Designing a nanobody against a ribonuclease P protein

Our target is the protein component of ribonuclease P from Brevibacillus.

Target sequence: MHRSHRLKKNEQFQAVFQRGSSAANKQFVLYSAKQEGQAAFRAGISVSKKIGNAVVRNRVKRLIREAVARMESDIPVGLDLVIIARPGVEAMTLEAIEQSLLHVMKRAKVIKQAPVHNGKRDGKRG

Starting nanobody: QVQLQESGGGLVQAGGSLRLSCAASGSAGIIQSMGWYRQAPGKQRELVAAIYIIGILLYANSVKGRFTISRDNAANTVYLQMNSLKPEDTAVYYCNVKLLSVERGEGDYWGQGTQVTVSS

Predicted starting complex, target first:
Amino acid sequence: MHRSHRLKKNEQFQAVFQRGSSAANKQFVLYSAKQEGQAAFRAGISVSKKIGNAVVRNRVKRLIREAVARMESDIPVGLDLVIIARPGVEAMTLEAIEQSLLHVMKRAKVIKQAPVHNGKRDGKRG
Amino acid sequence: QVQLQESGGGLVQAGGSLRLSCAASGSAGIIQSMGWYRQAPGKQRELVAAIYIIGILLYANSVKGRFTISRDNAANTVYLQMNSLKPEDTAVYYCNVKLLSVERGEGDYWGQGTQVTVSS
């Protein structure tokens, strides 16, 4: 996930929690709120100390950032997101994290329900 | 199914202090936020202070530096320490707890309210 897509300021987090909508699944809690403008989406990632030590938490954050990057083209402009990892995420692969994030993004109505149209898909999967 | 037990409130002179508490029981799900709102006569209910998930705090500008919100996670209890009270703090104070359940979605629960009256 590119640095331009990162939620940074405490006031931005406060706004998301105060005004935003939320959804959860077993692995994640997701908040979403509209920006005042129509800039690219921003996301903040929270991994609690209960999940593991700094090495474990940093690995989990990196996997979540990579998963978000893989679905970037499906995330609308003008949104601020906060992604909160729940216990158990530390044992998951990137592919499992990506599937779980996609699931909660759809539950939150952040990601469009329509399937990708016949033709070239957005994003390059590695 | 969530039960809120509020305590605190009452009559106090300006400059005085009160401590509100609110214990949440019967909850099933993730606590998204706990906090207080207040409503003075003829005014809309307004946020006073909240603790959101991951520990983000929010205070109304009018109470910053005078009120302190805190939480006892083991007891699912939220506290509001109100210092340097002013007559304009006079209102009914409502405990609010927001839950998120994977199965049931969002729940929004309110206490009965407790009167805080600050005399000059």

Every structure and outcome here comes from computational prediction, and none from a laboratory measurement.

Trial 1 makes three mutations in the nanobody's CDR2, numbered sequentially along the chain: I54G, L57S and L58I. I54 rests against the target's F17, S46 and I84, L57 has a backbone hydrogen bond to Q14, and L58 touches Q18. Predicted binding is sharply reduced, and the nanobody can no longer be placed with confidence. Stripping the side chain from a largely hydrophobic contact is a plausible cause, though we cannot separate the three mutations.

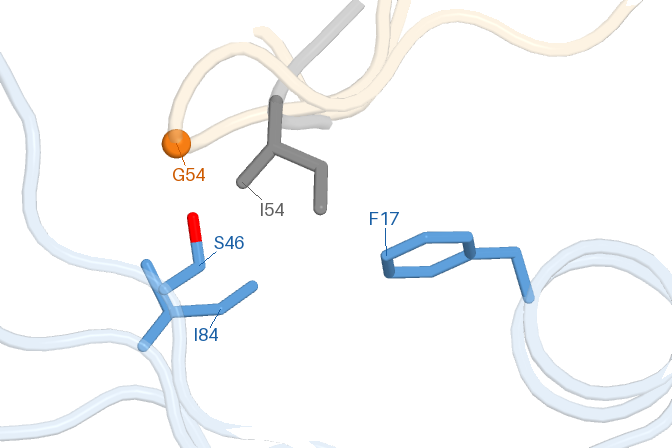
I54G beside target F17, S46 and I84, with the old side chain in gray, the new residue in orange and the target's residues in blue. Only one of the repeated predictions is pictured each time, with dashes for its possible hydrogen bonds; the description keeps to bonds found in a majority of the models.

Trial 2 returns to the starting design and changes only that isoleucine facing F17, S46 and I84, with I54V. This is a much poorer predicted binder, again with no reliable placement. Valine keeps the branching and is just one carbon smaller, so this patch seems to need isoleucine's full reach.

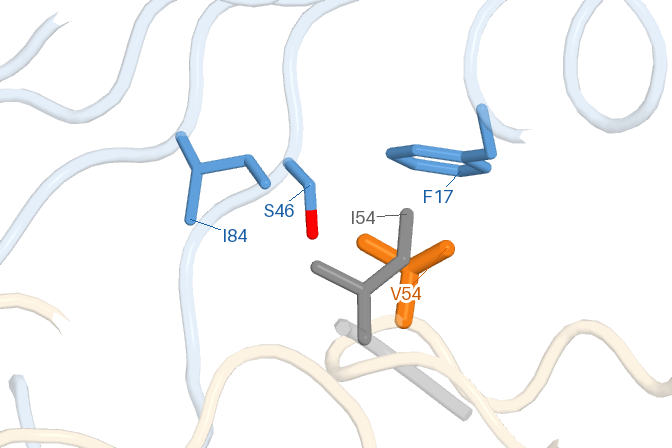
I54V beside target F17, S46 and I84.

Trial 3 takes us to CDR3 with L99E, L100I and E106A. L99 has no consistent partner, L100 lies along the target strand S22, A23 and A24, and E106 hydrogen-bonds to S22. Predicted binding is essentially unchanged, so the starting design remains the current lead. I100 covers the same stretch of strand, while E99 and A106 make no regular contact. The E106 hydrogen bond looks dispensable.

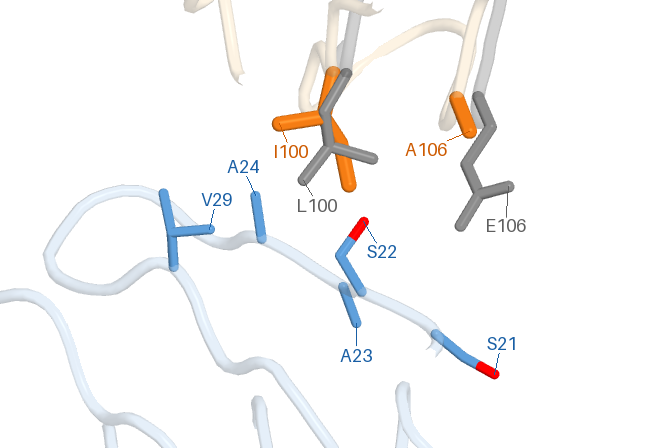
L100I and E106A with target S21, S22, A23, A24 and V29.

Trial 4 combines I30V, I56L and L100F. I30, in CDR1, touches target V29 and R86, I56 sits on the helix carrying F13, Q14 and F17, and L100 lies on the strand. The design scores far below the current lead. With no dependable complex to inspect, we can only suspect that at least one reshaped side chain no longer fits.

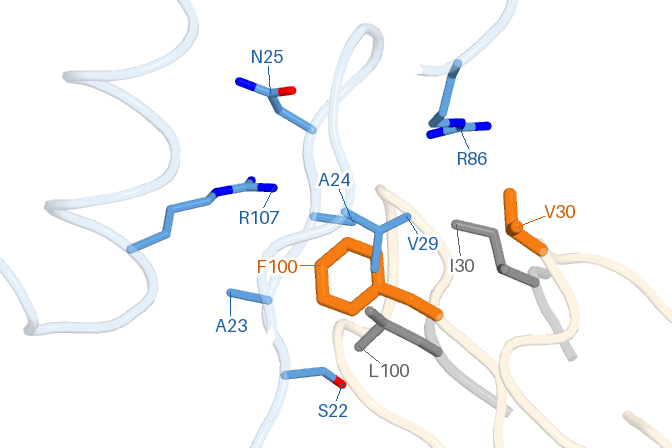
L100F and I30V near target S22 through N25, V29 and R86.

In trial 5 we have Q32L, L58S and L100I. Q32 hydrogen-bonds to target S22 and Y31, L58 touches Q18, and L100 covers S22 through A24. Predicted binding is improved, and all three mutations enter the current lead. L32 now leans on Y31, S58 hydrogen-bonds to Q18, and I100 keeps the strand contacts, although the nanobody's I53 lets go of Y31 and its V102 leaves A24. Leucine plausibly suits an aromatic ring, and serine a polar amide, but no one mutation can claim the gain.

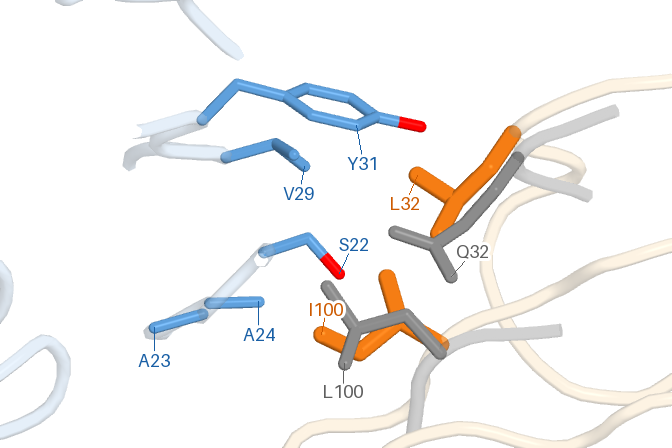
L100I and Q32L with target S22, A23, A24, V29 and Y31.

Trial 6 adds I30F, L32I and V102S. In the current lead, I30 meets target V29 and R86, L32 meets Y31, and V102 meets N25. The combination is computed to be strongly unfavorable. F30 keeps V29 but loses R86, I32 stays on Y31, and S102 keeps N25 and adds a backbone hydrogen bond to target R107. A ring may fit poorly at position 30, but these modest contact changes hardly explain so large a drop.

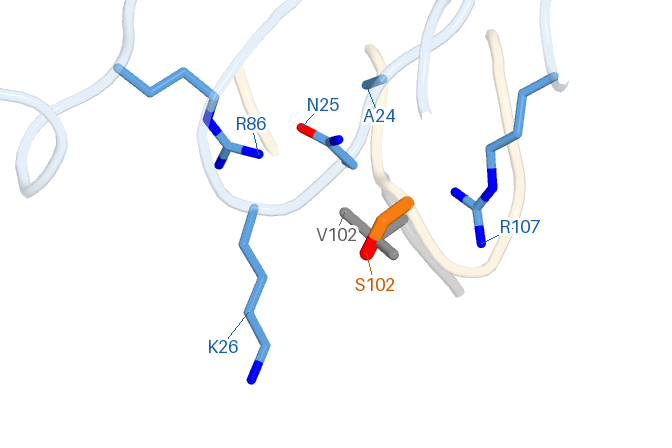
V102S among target A24, N25, K26, R86 and R107.

Trial 7 is E106A alone, removing a glutamate that hydrogen-bonds to target S22, including its backbone. The design scores level with the current lead, which keeps E106. Alanine only grazes S22, so those bonds apparently add little, perhaps because water satisfies the same groups about as well.

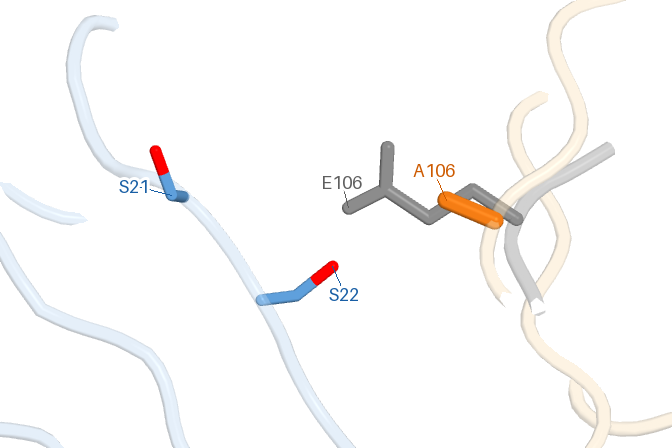
E106A beside target S21 and S22.

Trial 8, I100F, changes the residue lying along target S22, A23 and A24. The nanobody is predicted to bind far worse, and its position on the target becomes uncertain. Leucine and isoleucine both fit here, so a rigid ring is probably too bulky against this strand. Phenylalanine here could also be enough to account for trial 4.

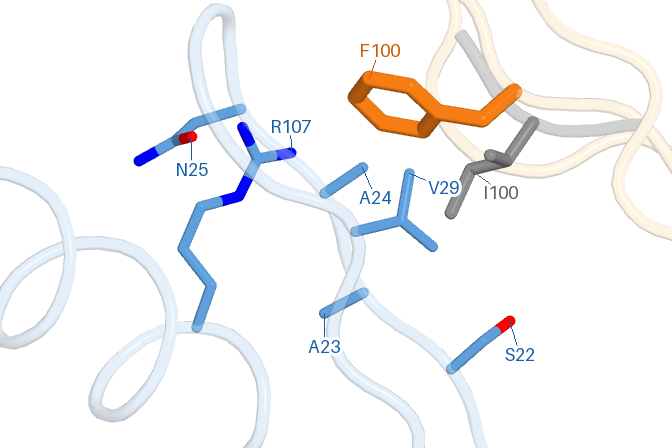
I100F with target S22 through N25, V29 and R107.

Trial 9 is R104G, at a CDR3 arginine with no lasting hold on the target. This is a better predicted binder, and it becomes the current lead. G104 only brushes target R107, but the nearby V102 gains contact with K26 and a backbone hydrogen bond to R107, while E106 loses a hydrogen bond to S22. Removing a positive charge near the target's lysine and arginine may ease repulsion, or glycine's flexibility may let the loop settle.

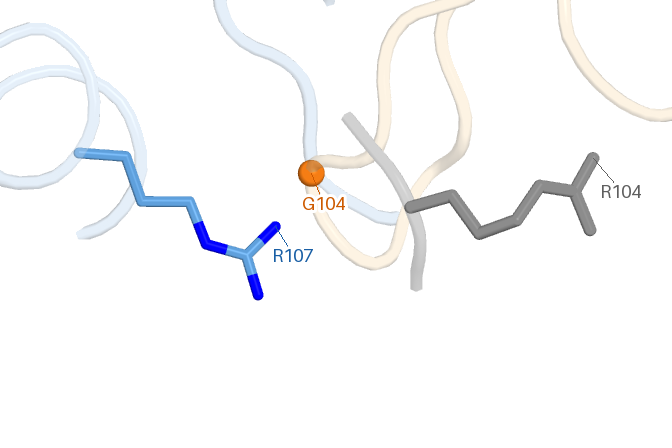
R104G near target R107, with the old binder laid onto the new pose.

Trial 10 brings L57T, E103D and G107E. L57 has its backbone hydrogen bond to target Q14, E103 skims target R107, and the nanobody's own G107 has no regular partner. Predicted binding is reduced. T57 and D103 keep those contacts, and E107 finds none. Elsewhere, E106 regains its bond to S22 and V102 loses K26, suggesting a less favorable seating of CDR3.

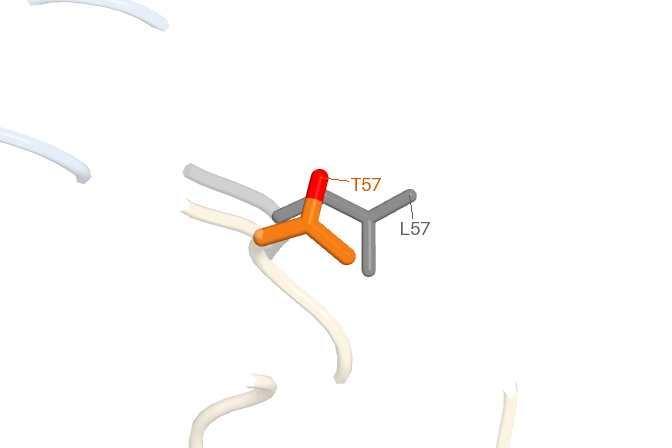
L57T, with no target residue close enough to be drawn.

Trial 11 makes one mutation, I30L, at the contact with target V29 and R86. It scores below the current lead. Leucine holds on to R86 but loses V29, and the nanobody's I53 comes off F17. The two side chains are the same size, so the position of the branch probably matters.

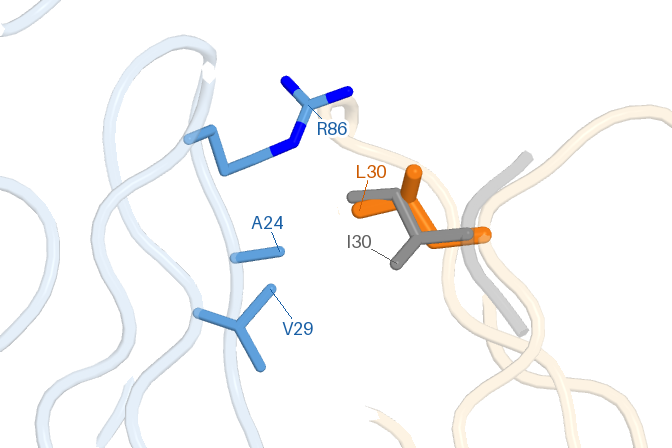
I30L with target A24, V29 and R86.

Trial 12 isolates E103D, where the glutamate lightly touches target R107. Predicted binding is about the same, and the current lead keeps E103. Aspartate preserves the charge and the glancing contact, which points toward the other mutations as the trouble in trial 10.

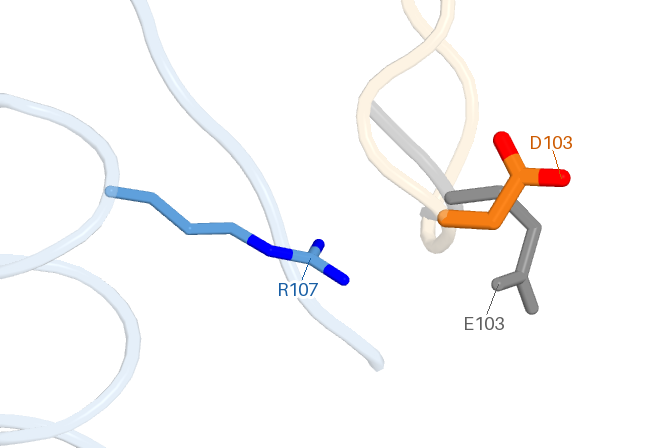
E103D beside target R107.

Trial 13 joins K98R to E103D and G107E. Neither K98 nor G107 of the nanobody consistently reaches the target, and E103 just reaches target R107. The set is computed to be unfavorable. R98 brushes target F17, D103 still skims R107, and once more E106 regains its S22 bond while V102 loses K26. This shift also appears in trial 10 but not with E103D alone, making G107E the likely cause, although it is never tested by itself.

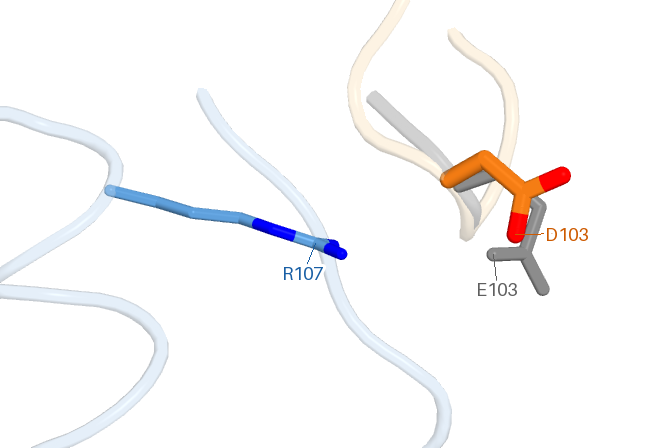
E103D in the triple mutant, beside target R107.

Trial 14 consists of L32I, Y52F and G104P. L32 lies against target Y31, Y52 against F17, and G104 at the edge of R107. The result is a far poorer predicted binder. I32 and F52 keep their partners, I32 adds a backbone hydrogen bond to Y31, and P104 has no stable contact. The nanobody's S58 also reaches Q14, and its S101 hydrogen-bonds to S22. However, I30 loses both V29 and R86, and I53 loses F17. The new hydrogen bonds seem not to repay the lost packing, whichever mutation is responsible.

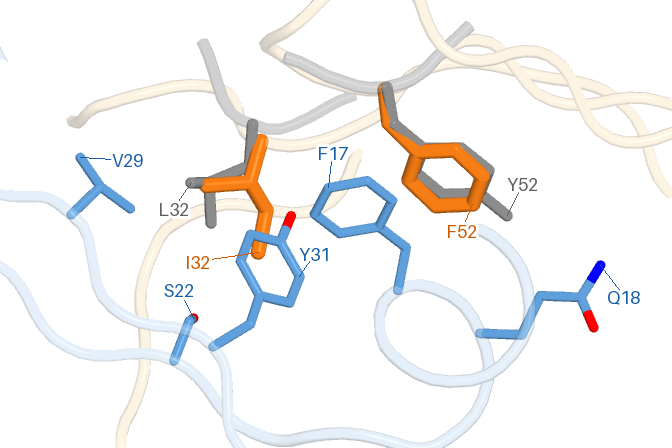
L32I and Y52F with target F17, Q18, S22, V29 and Y31.

Trial 15 tries L32A, I100F and V102Q. L32 touches target Y31, I100 covers S22 through A24, and V102 meets N25 and K26 and has the backbone bond to R107. Predicted binding is greatly reduced, and no trustworthy arrangement emerges. I100F does that alone, so we learn little about the other two mutations.

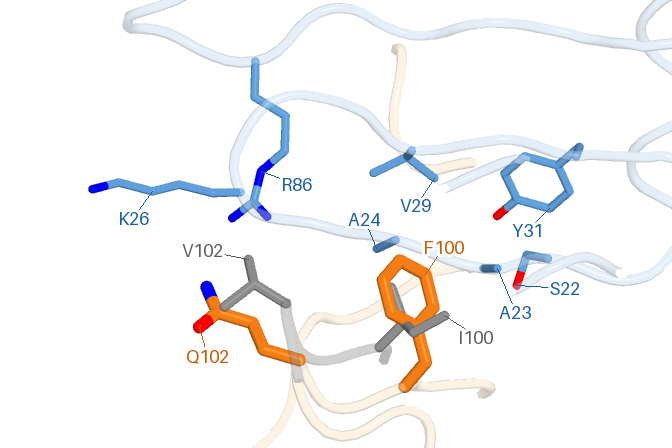
I100F and V102Q near target S22, A23, A24 and K26.

The best design overall is therefore the one from trial 9, which carries Q32L, L58S, L100I and R104G. It is predicted to bind better than the start, with a confidently modelled interface.

Final sequence: QVQLQESGGGLVQAGGSLRLSCAASGSAGIILSMGWYRQAPGKQRELVAAIYIIGILSYANSVKGRFTISRDNAANTVYLQMNSLKPEDTAVYYCNVKLISVEGGEGDYWGQGTQVTVSS

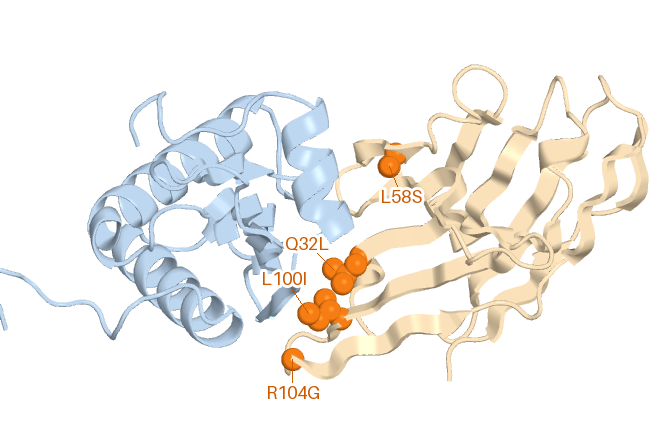
The final complex, with the target in pale blue, the nanobody in pale orange and the side chains that differ from the start as orange spheres.

So what does this target want? The predictions favor closely fitted hydrophobic side chains. The nanobody's Y52, I53, I54 and I56 gather around target F17, with the isoleucines also covering F13, V29 and I84. Isoleucine is preferred over valine at position 54, and over leucine at position 30, facing V29 and R86. Position 100 calls for a branched aliphatic residue along S22 through A24.

Around that core, the predictions favor L32 against target Y31 and S58 bonding to Q18, as a set with I100. They also favor glycine over arginine at 104, with V102 seated against N25, K26 and R107. Position 103 accepts either acidic residue, and 106 accepts alanine. They argue against phenylalanine at 100, against shortening I54, and, less certainly, against glutamate at the nanobody's position 107 or trading hydrophobic packing for extra hydrogen bonds.